# Nanobody substitutions against a Bacillota UPF0102 protein

The starting design was a nanobody that lay across a helix and neighbouring strand and loop residues of its target, the UPF0102 protein SAMN02745114_01579 from Bacillota. However plausible they seem, the structures and binding effects described here were computed, not measured.

Target sequence: MNNKGRLAEMKAANYLREKGYCLIEHSYKSRFGEIDLIFEYKNFIVFVEVKARGENSIAEPREFVDEIKQKKIISTANLYMMQYKVKLQPRFDVIEVFLENNRIKSIKHLENAFSL

Starting design, numbered sequentially rather than by an antibody scheme: EVQLVESGGRLVRTGGSLRLSCAASGFDFIILAFGWFRQAPGKEREVVAAIFPDDGSSWHADSVKGRFTISRDNAKNTVYLQMNSLKPEDTAVYYCAANIINYKNSRYKRYWGQGTQVTVSS

A model of the two together, with the target as the first chain:
């Protein structure tokens, strides 16, 4: 993960904390994949994918939601819930952090992004 | 409702082998994720192996990696835990669990079997 990705994750985490989310884990990795951020919010455990985008970011031809990628994230979350005996309901969110010259231009939070 | 029935637990000697079985019913087996958990006396229940839908990719805890192998037989609706090179610290009640995470409706549920006792003697 490059410096822009790490900046985006830090900014996404701060954004969610300001909205009342409680950070549980940063960068949880398994053999299936990784989850950028894990939060507790109300009755949910929220698994967050963070995407850093530049000013002129154009979606690559394959940037639509990839079912294989979703399955890897879901499998990783399922493993996390088994390991830590999580009783909260899972929610899968995406946060897009738009950057311009290493400064935050905007943040877009997509709740339940996999159910869309 | 998913129903899980474990079998195969017994007394074995250190260094021995044992295969546990978990027969599943009451749901579409192919879409379930399964885990084998164990609970030793005085300890919390812990996951030792997991197997996921589709390609059957699997995960094993470091404490059992190389010794235990989880597998599934979709035709028999059965999940297995092959345990080799058993040690006294593997003594525990072993539980089969099935998980549903459906990302389209954000549903999560876990089902448990009743457990099967594995005892590893010195």
């Amino acid at each position: 993960m490059n410096n822009k990705g790490r900046l985006a994750e830090m900014k996404a985490a701060n954004y969610l904390r300001e909205k009342g989310y409680c950070l549980i884990e940063h960068s949880y990795k398994s053999r299936f994949g990784e989850i950028d951020l894990i939060f507790e919010y109300k009755n949910f455990i929220v698994f967050v994918e963070v995407k850093a985008r530049g000013e002129n970011s154009i979606a690559e031809p394959r940037e639509f939601v990839d079912e294989i990628k979703q399955k890897k994230i879901i499998s990783t979350a399922n493993l996390y819930m088994m390991q830590y005996k999580v009783k909260l309901q899972p929610r899968f969110d995406v946060i897009e952090v738009f950057l311009e010259n290493n400064r935050i231009k905007s943040i877009k939070h997509l709740e339940n992004a996999f159910s869309l | 409702e998913v129903q899980l029935v474990e079998s195969g637990g017994r007394l074995v000697r250190t260094g021995g082998s044992l295969r546990l079985s978990c027969a599943a019913s009451g749901f579409d087996f192919i879409i379930l994720a399964f885990g084998w958990f164990r609970q030793a006396p005085g300890k919390e229940r812990e996951v030792v192996a997991a197997i996921f839908p589709d390609d059957g990719s699997s995960w094993h805890a470091d404490s059992v990696k190389g010794r235990f192998t989880i597998s599934r037989d979709n035709a028999k609706n059965t999940v297995y835990l092959q345990m080799n090179s058993l040690k006294p610290e593997d003594t525990a009640v072993y539980y089969c669990a099935a998980n549903i995470i459906n990302y389209k409706n954000s549903r999560y549920k876990r089902y448990w079997g009743q457990g099967t006792q594995v005892t590893v003697s010195s």

The binder's framework and CDR2 covered target Phe32, Leu79 and Met82, while binder Glu44 formed a salt bridge with target Lys85. CDR3 reached across target Asn78 and Met81 to Pro90, Phe92 and Phe114.

## 1. I101T + R110I

Binder Ile101 rested against target Asn78 and Phe92; binder Arg110 lay on target Met82 and hydrogen-bonded to the Met81 backbone. Predicted binding was greatly reduced, and the mutant was dropped. No reliable pose emerged, but threonine may be too small and polar to replace isoleucine beside an aromatic ring.

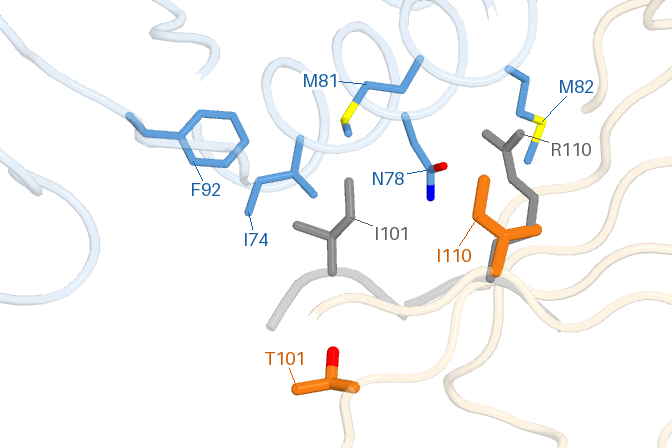
I101T + R110I overlaid on the earlier pose near target Asn78, Met82 and Phe92, with old side chains gray, new ones orange and target residues blue. Throughout, dashed lines are the polar contacts of just the one model drawn; the description keeps to bonds found in a majority of the models.

## 2. S58P + Y108E

The backbones of binder Ser58 and Tyr108 hydrogen-bonded to target Arg31 and Gln89, respectively, and the tyrosine covered target Met81 and Pro90. The modelled interaction got much weaker, so neither substitution was kept. The binder's placement was uncertain. Glutamate probably suits that nonpolar patch poorly, and proline could distort CDR2.

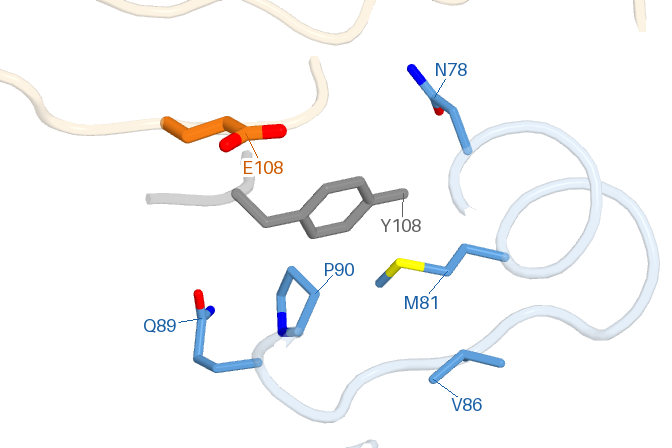
Y108E overlaid on the earlier pose near target Met81, Gln89 and Pro90.

## 3. Y103I + Y108E

Binder Tyr103 touched target Ile74 and Phe114, and binder Tyr108 touched target Met81 and Pro90. The modelled interface deteriorated sharply, leaving the starting design in place. With no dependable pose, suspicion fell on the glutamate shared with the previous mutant, although it was never tested alone.

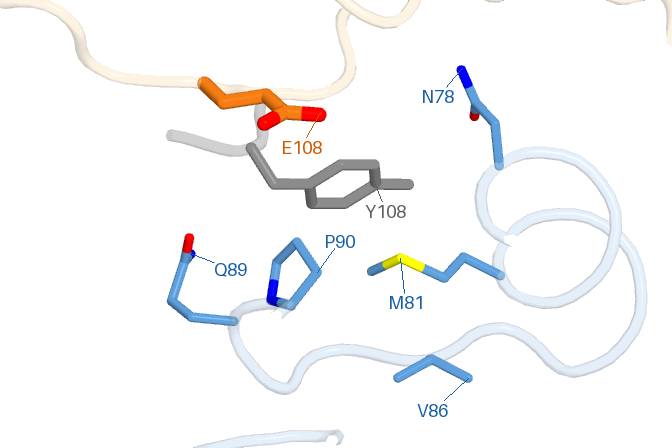
Y108E superimposed on the earlier pose beside target Met81, Val86 and Pro90.

## 4. S57N + R110N

Binder Ser57 sat against target Phe32, while binder Arg110 engaged target Met81 and Met82. This pair was predicted to diminish binding greatly and was set aside. Its contacts could not be established. Asparagine at 110 may lack the length and nonpolar surface to lie beside the methionines.

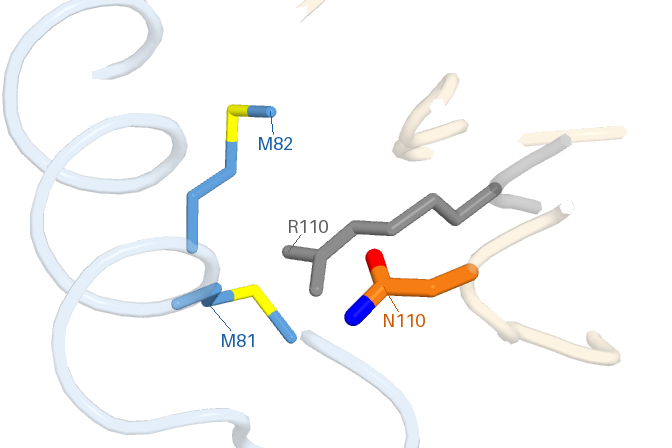
R110N beside target Met81 and Met82.

## 5. G35R + S106N

Binder Gly35, in CDR1, grazed target Met82, and binder Ser106 hydrogen-bonded to target Asn112. Predicted binding fell steeply, and the starting design stayed. No trustworthy pose resulted; a bulky, charged arginine in a glycine's space could crowd the surface facing target Met82.

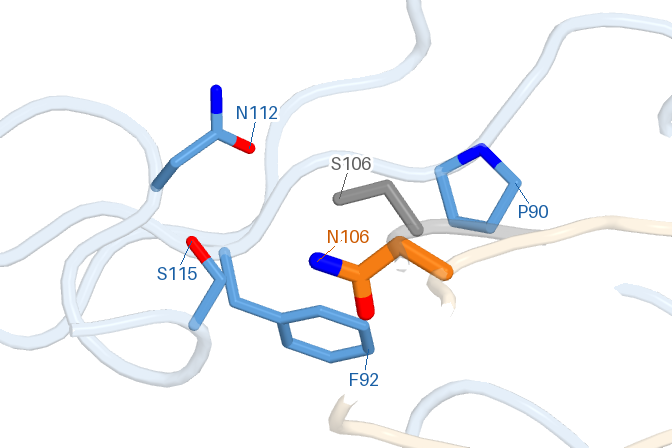
S106N overlaid on the earlier pose near target Pro90, Phe92 and Asn112.

## 6. S57D + R107S

Binder Ser57 contacted target Phe32, whereas binder Arg107 only brushed target Gln89. Predicted binding was improved, making this the best design so far. Asp57 kept the Phe32 contact, and Ser107 skimmed target Gln89 and Pro90. These similar contacts do not explain the gain, though a less positive binder might suit this lysine-rich face.

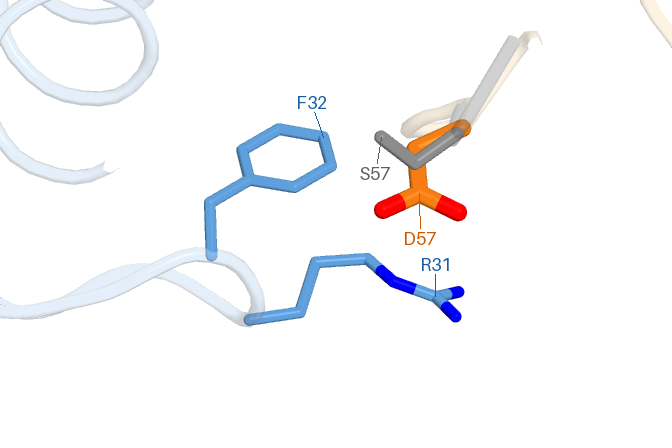
S57D beside target Arg31 and Phe32.

## 7. S58Q + W59F

Binder Ser58 bonded through its backbone to target Arg31, and binder Trp59 spanned target Phe32, Leu79 and Gln83. The modelled interaction became far weaker, and the mutant was discarded. Its pose was unresolved, but phenylalanine's smaller ring may cover too little of that surface.

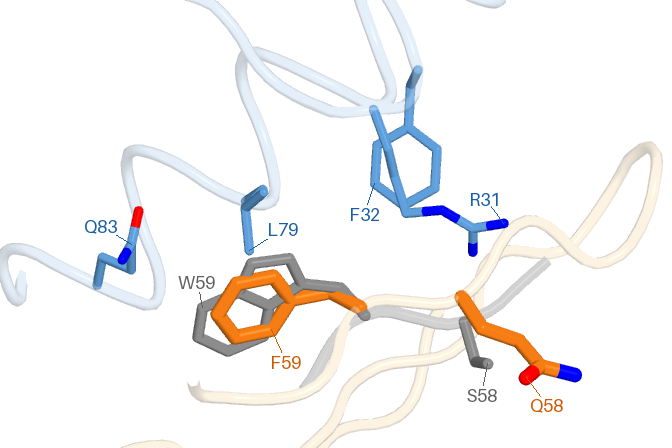
S58Q + W59F near target Arg31, Phe32, Leu79 and Gln83.

## 8. I30R + Y103L

Binder Ile30, in CDR1, had no consistent target contact; binder Tyr103 lay against target Ile74, Phe92 and Phe114. The substitutions were predicted to boost binding greatly, and both were carried forward.

Leu103 kept the same partners, and Arg30 found no lasting one. Binder Asp57 gained a salt bridge with target Lys72, and binder Ile101 reached target Pro90. Binder Trp59 left target Phe32, and binder Ser106 lost its bond to target Asn112. Leucine may let CDR3 settle better on the hydrophobic patch, though Arg30 could have contributed indirectly.

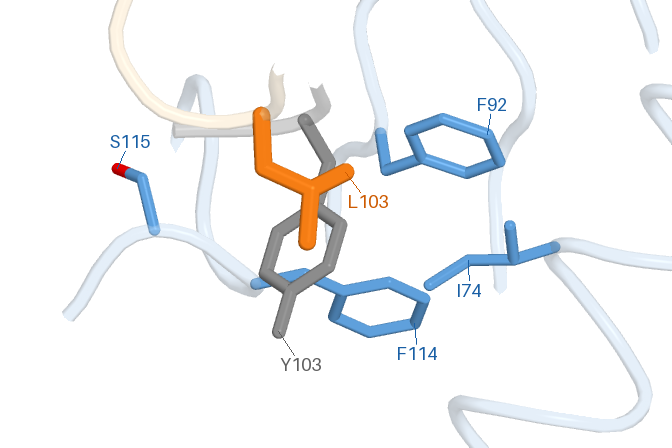
Y103L among target Ile74, Phe92 and Phe114.

## 9. S106T + Y108N

Binder Ser106 now touched target Phe44 and hydrogen-bonded to the Pro90 backbone, while binder Tyr108 covered target Met81 and Pro90. Predicted binding was much reduced, so the pair was rejected. The binder could not be placed reliably. Small, polar asparagine probably cannot replace the ring's broad contact.

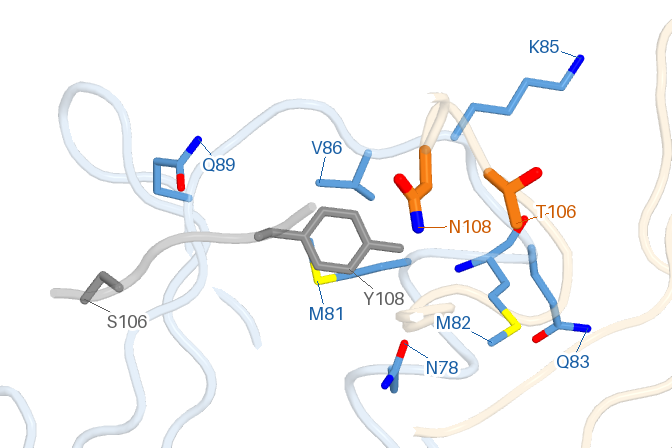
S106T + Y108N overlaid on the earlier pose near target Met81, Val86 and Gln89.

## 10. S107I + R110M

Binder Ser107 grazed target Pro90; binder Arg110 still bonded to the target's Met81 backbone and leaned on its Met82. The modelled interaction got stronger, and this became the best design so far.

Ile107 and Met110 only brushed target Gln89 and Met82, respectively. Binder Ile101 added target Ile74 and Ala77, and binder Trp59 regained target Phe32. Binder Asp57 lost its salt bridge, and binder Ala50 and Asn99 drew back from target Met82. The benefit may reflect this resettling more than the new side chains' own contacts.

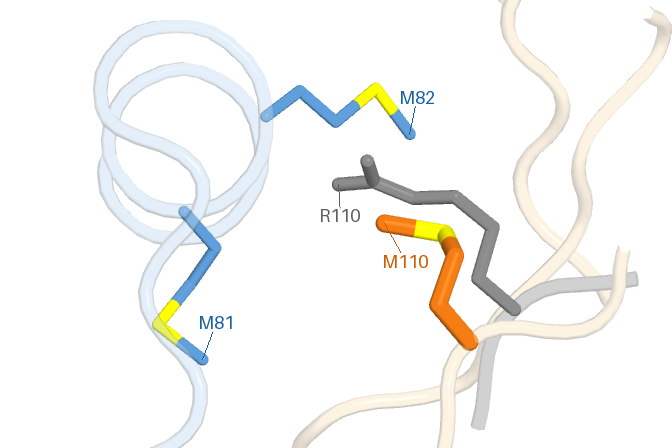
R110M beside target Met81 and Met82.

## 11. D54T + Y108R

Binder Asp54 formed a salt bridge with target Lys71, and binder Tyr108 rested on target Met81, Gln89 and Pro90. The modelled interface deteriorated severely, and neither substitution was retained.

Thr54 scarcely reached the lysine. Arg108 still contacted target Met81 and Pro90 and added a bond to the Val86 backbone, but binder Lys104 lost its backbone bond with target Leu116. Removing the charge pair, the ring or both could account for the decline.

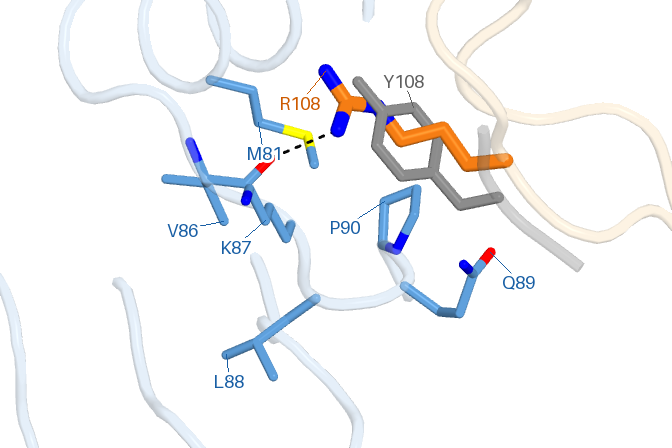
Y108R near target Met81, Val86, Gln89 and Pro90.

## 12. I100M + I101T

Binder Ile100 skimmed target Leu116, while binder Ile101 nestled among target Ile74, Ala77, Asn78, Pro90 and Phe92. Predicted binding dropped sharply, and the best design so far stood. Met100 remained peripheral, and Thr101 only grazed target Asn78 and Leu116. Binder Asn102 also lost its backbone bond to that leucine. Underfilling the largely hydrophobic pocket probably loosened the loop.

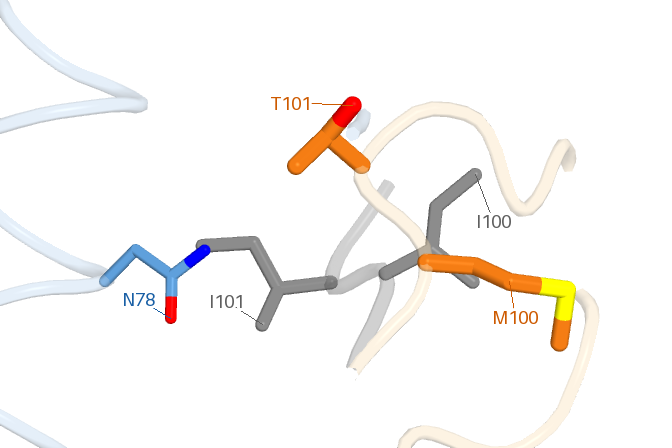
I100M + I101T near target Asn78, with the old binder overlaid on the new pose.

## 13. L103D + Y108D

Binder Leu103 by now only brushed target Leu116, whereas binder Tyr108 covered target Met81, Gln89 and Pro90. The pair was predicted to diminish binding drastically and was dropped. No credible pose was found. Placing a short, charged side chain against the Met81 patch was a likely cost, though Asp103 may also have hurt.

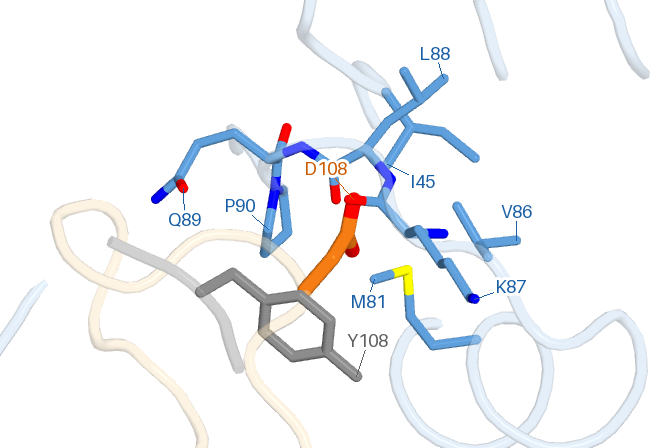
Y108D overlaid on the earlier pose near target Met81, Leu88 and Pro90.

## 14. A33M + I101V

Binder Ala33, in CDR1, lightly touched target Asn78 and Met82; binder Ile101 filled the pocket by target Ile74 and Phe92. The modelled interaction weakened greatly, and the mutant was not kept.

Met33 pressed against target Asn78, Leu79 and Met82, while binder Phe52 lost Asn78 and Leu79 as partners. Val101 made only glancing contacts. Methionine may have displaced its neighbours, and valine, although nonpolar, seemed too short.

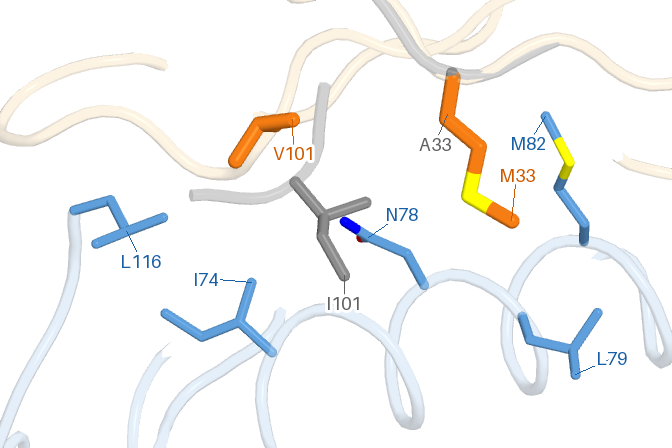
A33M + I101V near target Ile74, Asn78, Leu79 and Met82, with the old binder overlaid on the new pose.

## 15. A33M + D54S

Binder Ala33 grazed target Asn78 and Met82, and binder Asp54 paired with target Lys71. Predicted binding was heavily reduced, so both substitutions were discarded.

Met33 again met the helix, and Ser54 had no stable partner. Binder Asp57 gained a salt bridge with target Arg31, but binder Glu44, Val47 and Phe52 lost their links to target Lys85, Met82 and Asn78, respectively. Crowding and lost charge pairing may both have mattered.

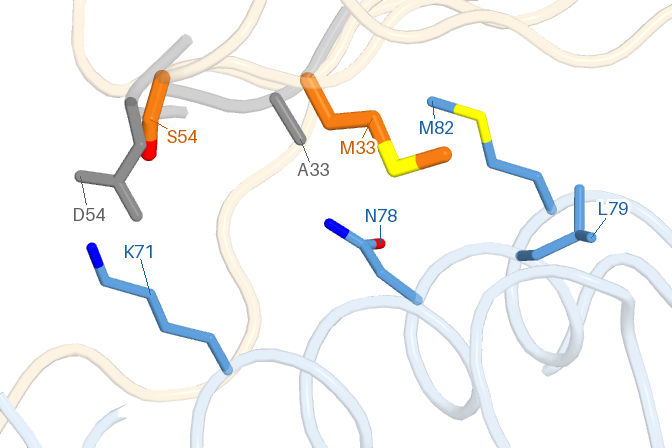
A33M + D54S near target Lys71, Asn78, Leu79 and Met82.

## 16. F52W + N102I

Binder Phe52 lay against target Phe32, Ser75, Asn78 and Leu79. Binder Asn102 touched target Ile74, Phe92 and Leu116, sharing a backbone hydrogen bond with the last. The modelled interface deteriorated greatly, and the mutant was rejected.

Trp52 kept the same partners. Ile102 added target Pro90 and Ser115 but lacked the backbone bond, and binder Ile101 lost target Ile74 and Phe92. The new isoleucine may have competed with its neighbour for the pocket, though tryptophan's bulk could also have shifted the binder.

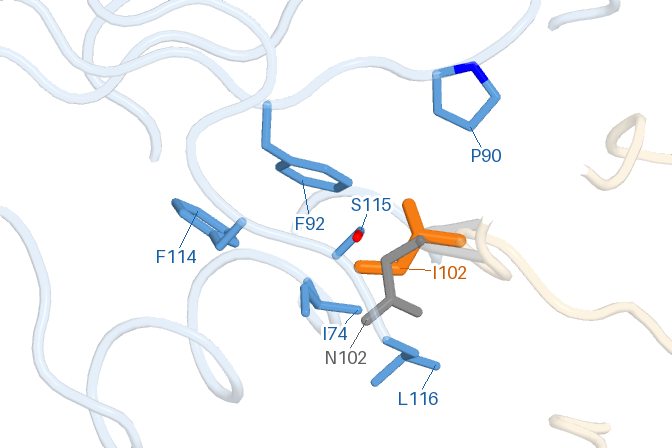
N102I among target Ile74, Pro90, Phe92 and Leu116.

## 17. I101E + Y108L

Binder Ile101 occupied the pocket around target Ile74 and Phe92, and binder Tyr108 lay over target Met81, Gln89 and Pro90. The modelled interaction got far weaker, leaving the best design so far unchanged. No reliable pose emerged. Burying glutamate would probably be costly, and leucine lacks tyrosine's flat face.

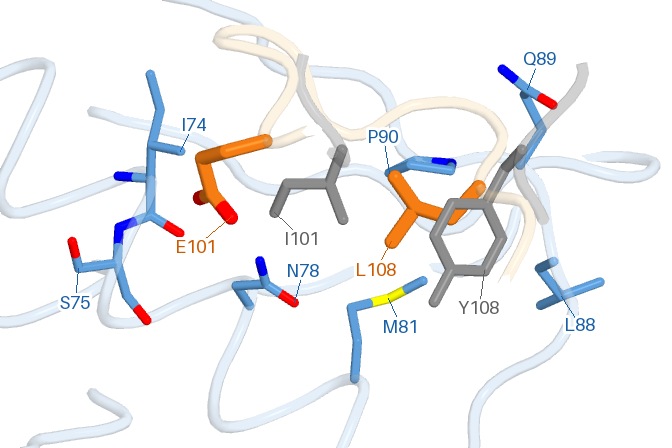
I101E + Y108L overlaid on the earlier pose near target Ile74, Asn78, Met81 and Pro90.

## The final design and what the target wants

Mutant 10 was the best overall, carrying I30R + S57D + Y103L + R107I + R110M relative to the start. Its predicted binding was greatly improved, and its interface was modelled with confidence.

Final design: EVQLVESGGRLVRTGGSLRLSCAASGFDFRILAFGWFRQAPGKEREVVAAIFPDDGDSWHADSVKGRFTISRDNAKNTVYLQMNSLKPEDTAVYYCAANIINLKNSIYKMYWGQGTQVTVSS

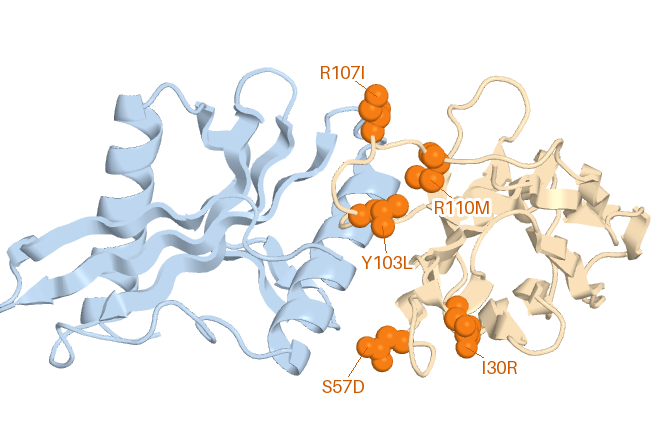
The final complex, with the target pale blue, the binder pale orange and side chains that differ from the start as orange spheres.

The predictions favour a CDR3 with isoleucine at 101, filling the pocket by target Ile74 and Phe92, and tyrosine at 108 over target Met81 and Pro90. Binder Asn102 and Lys104 secure that loop through backbone bonds to target Leu116. In CDR2, they favour aromatic Phe52 and Trp59 over target Phe32 and Leu79, with acidic Asp54 facing target Lys71. In the framework, nonpolar Phe37 and Val47 cover target Met82, and Glu44 pairs with target Lys85.

Predicted gains came around this core, with aspartate at binder position 57, arginine at 30 and nonpolar side chains at 103, 107 and 110. Because substitutions came in pairs, each individual preference is an inference. The predictions argue against shrinking or charging binder position 101, replacing Tyr108, removing the acid at 54, or adding bulk at 33 and 35.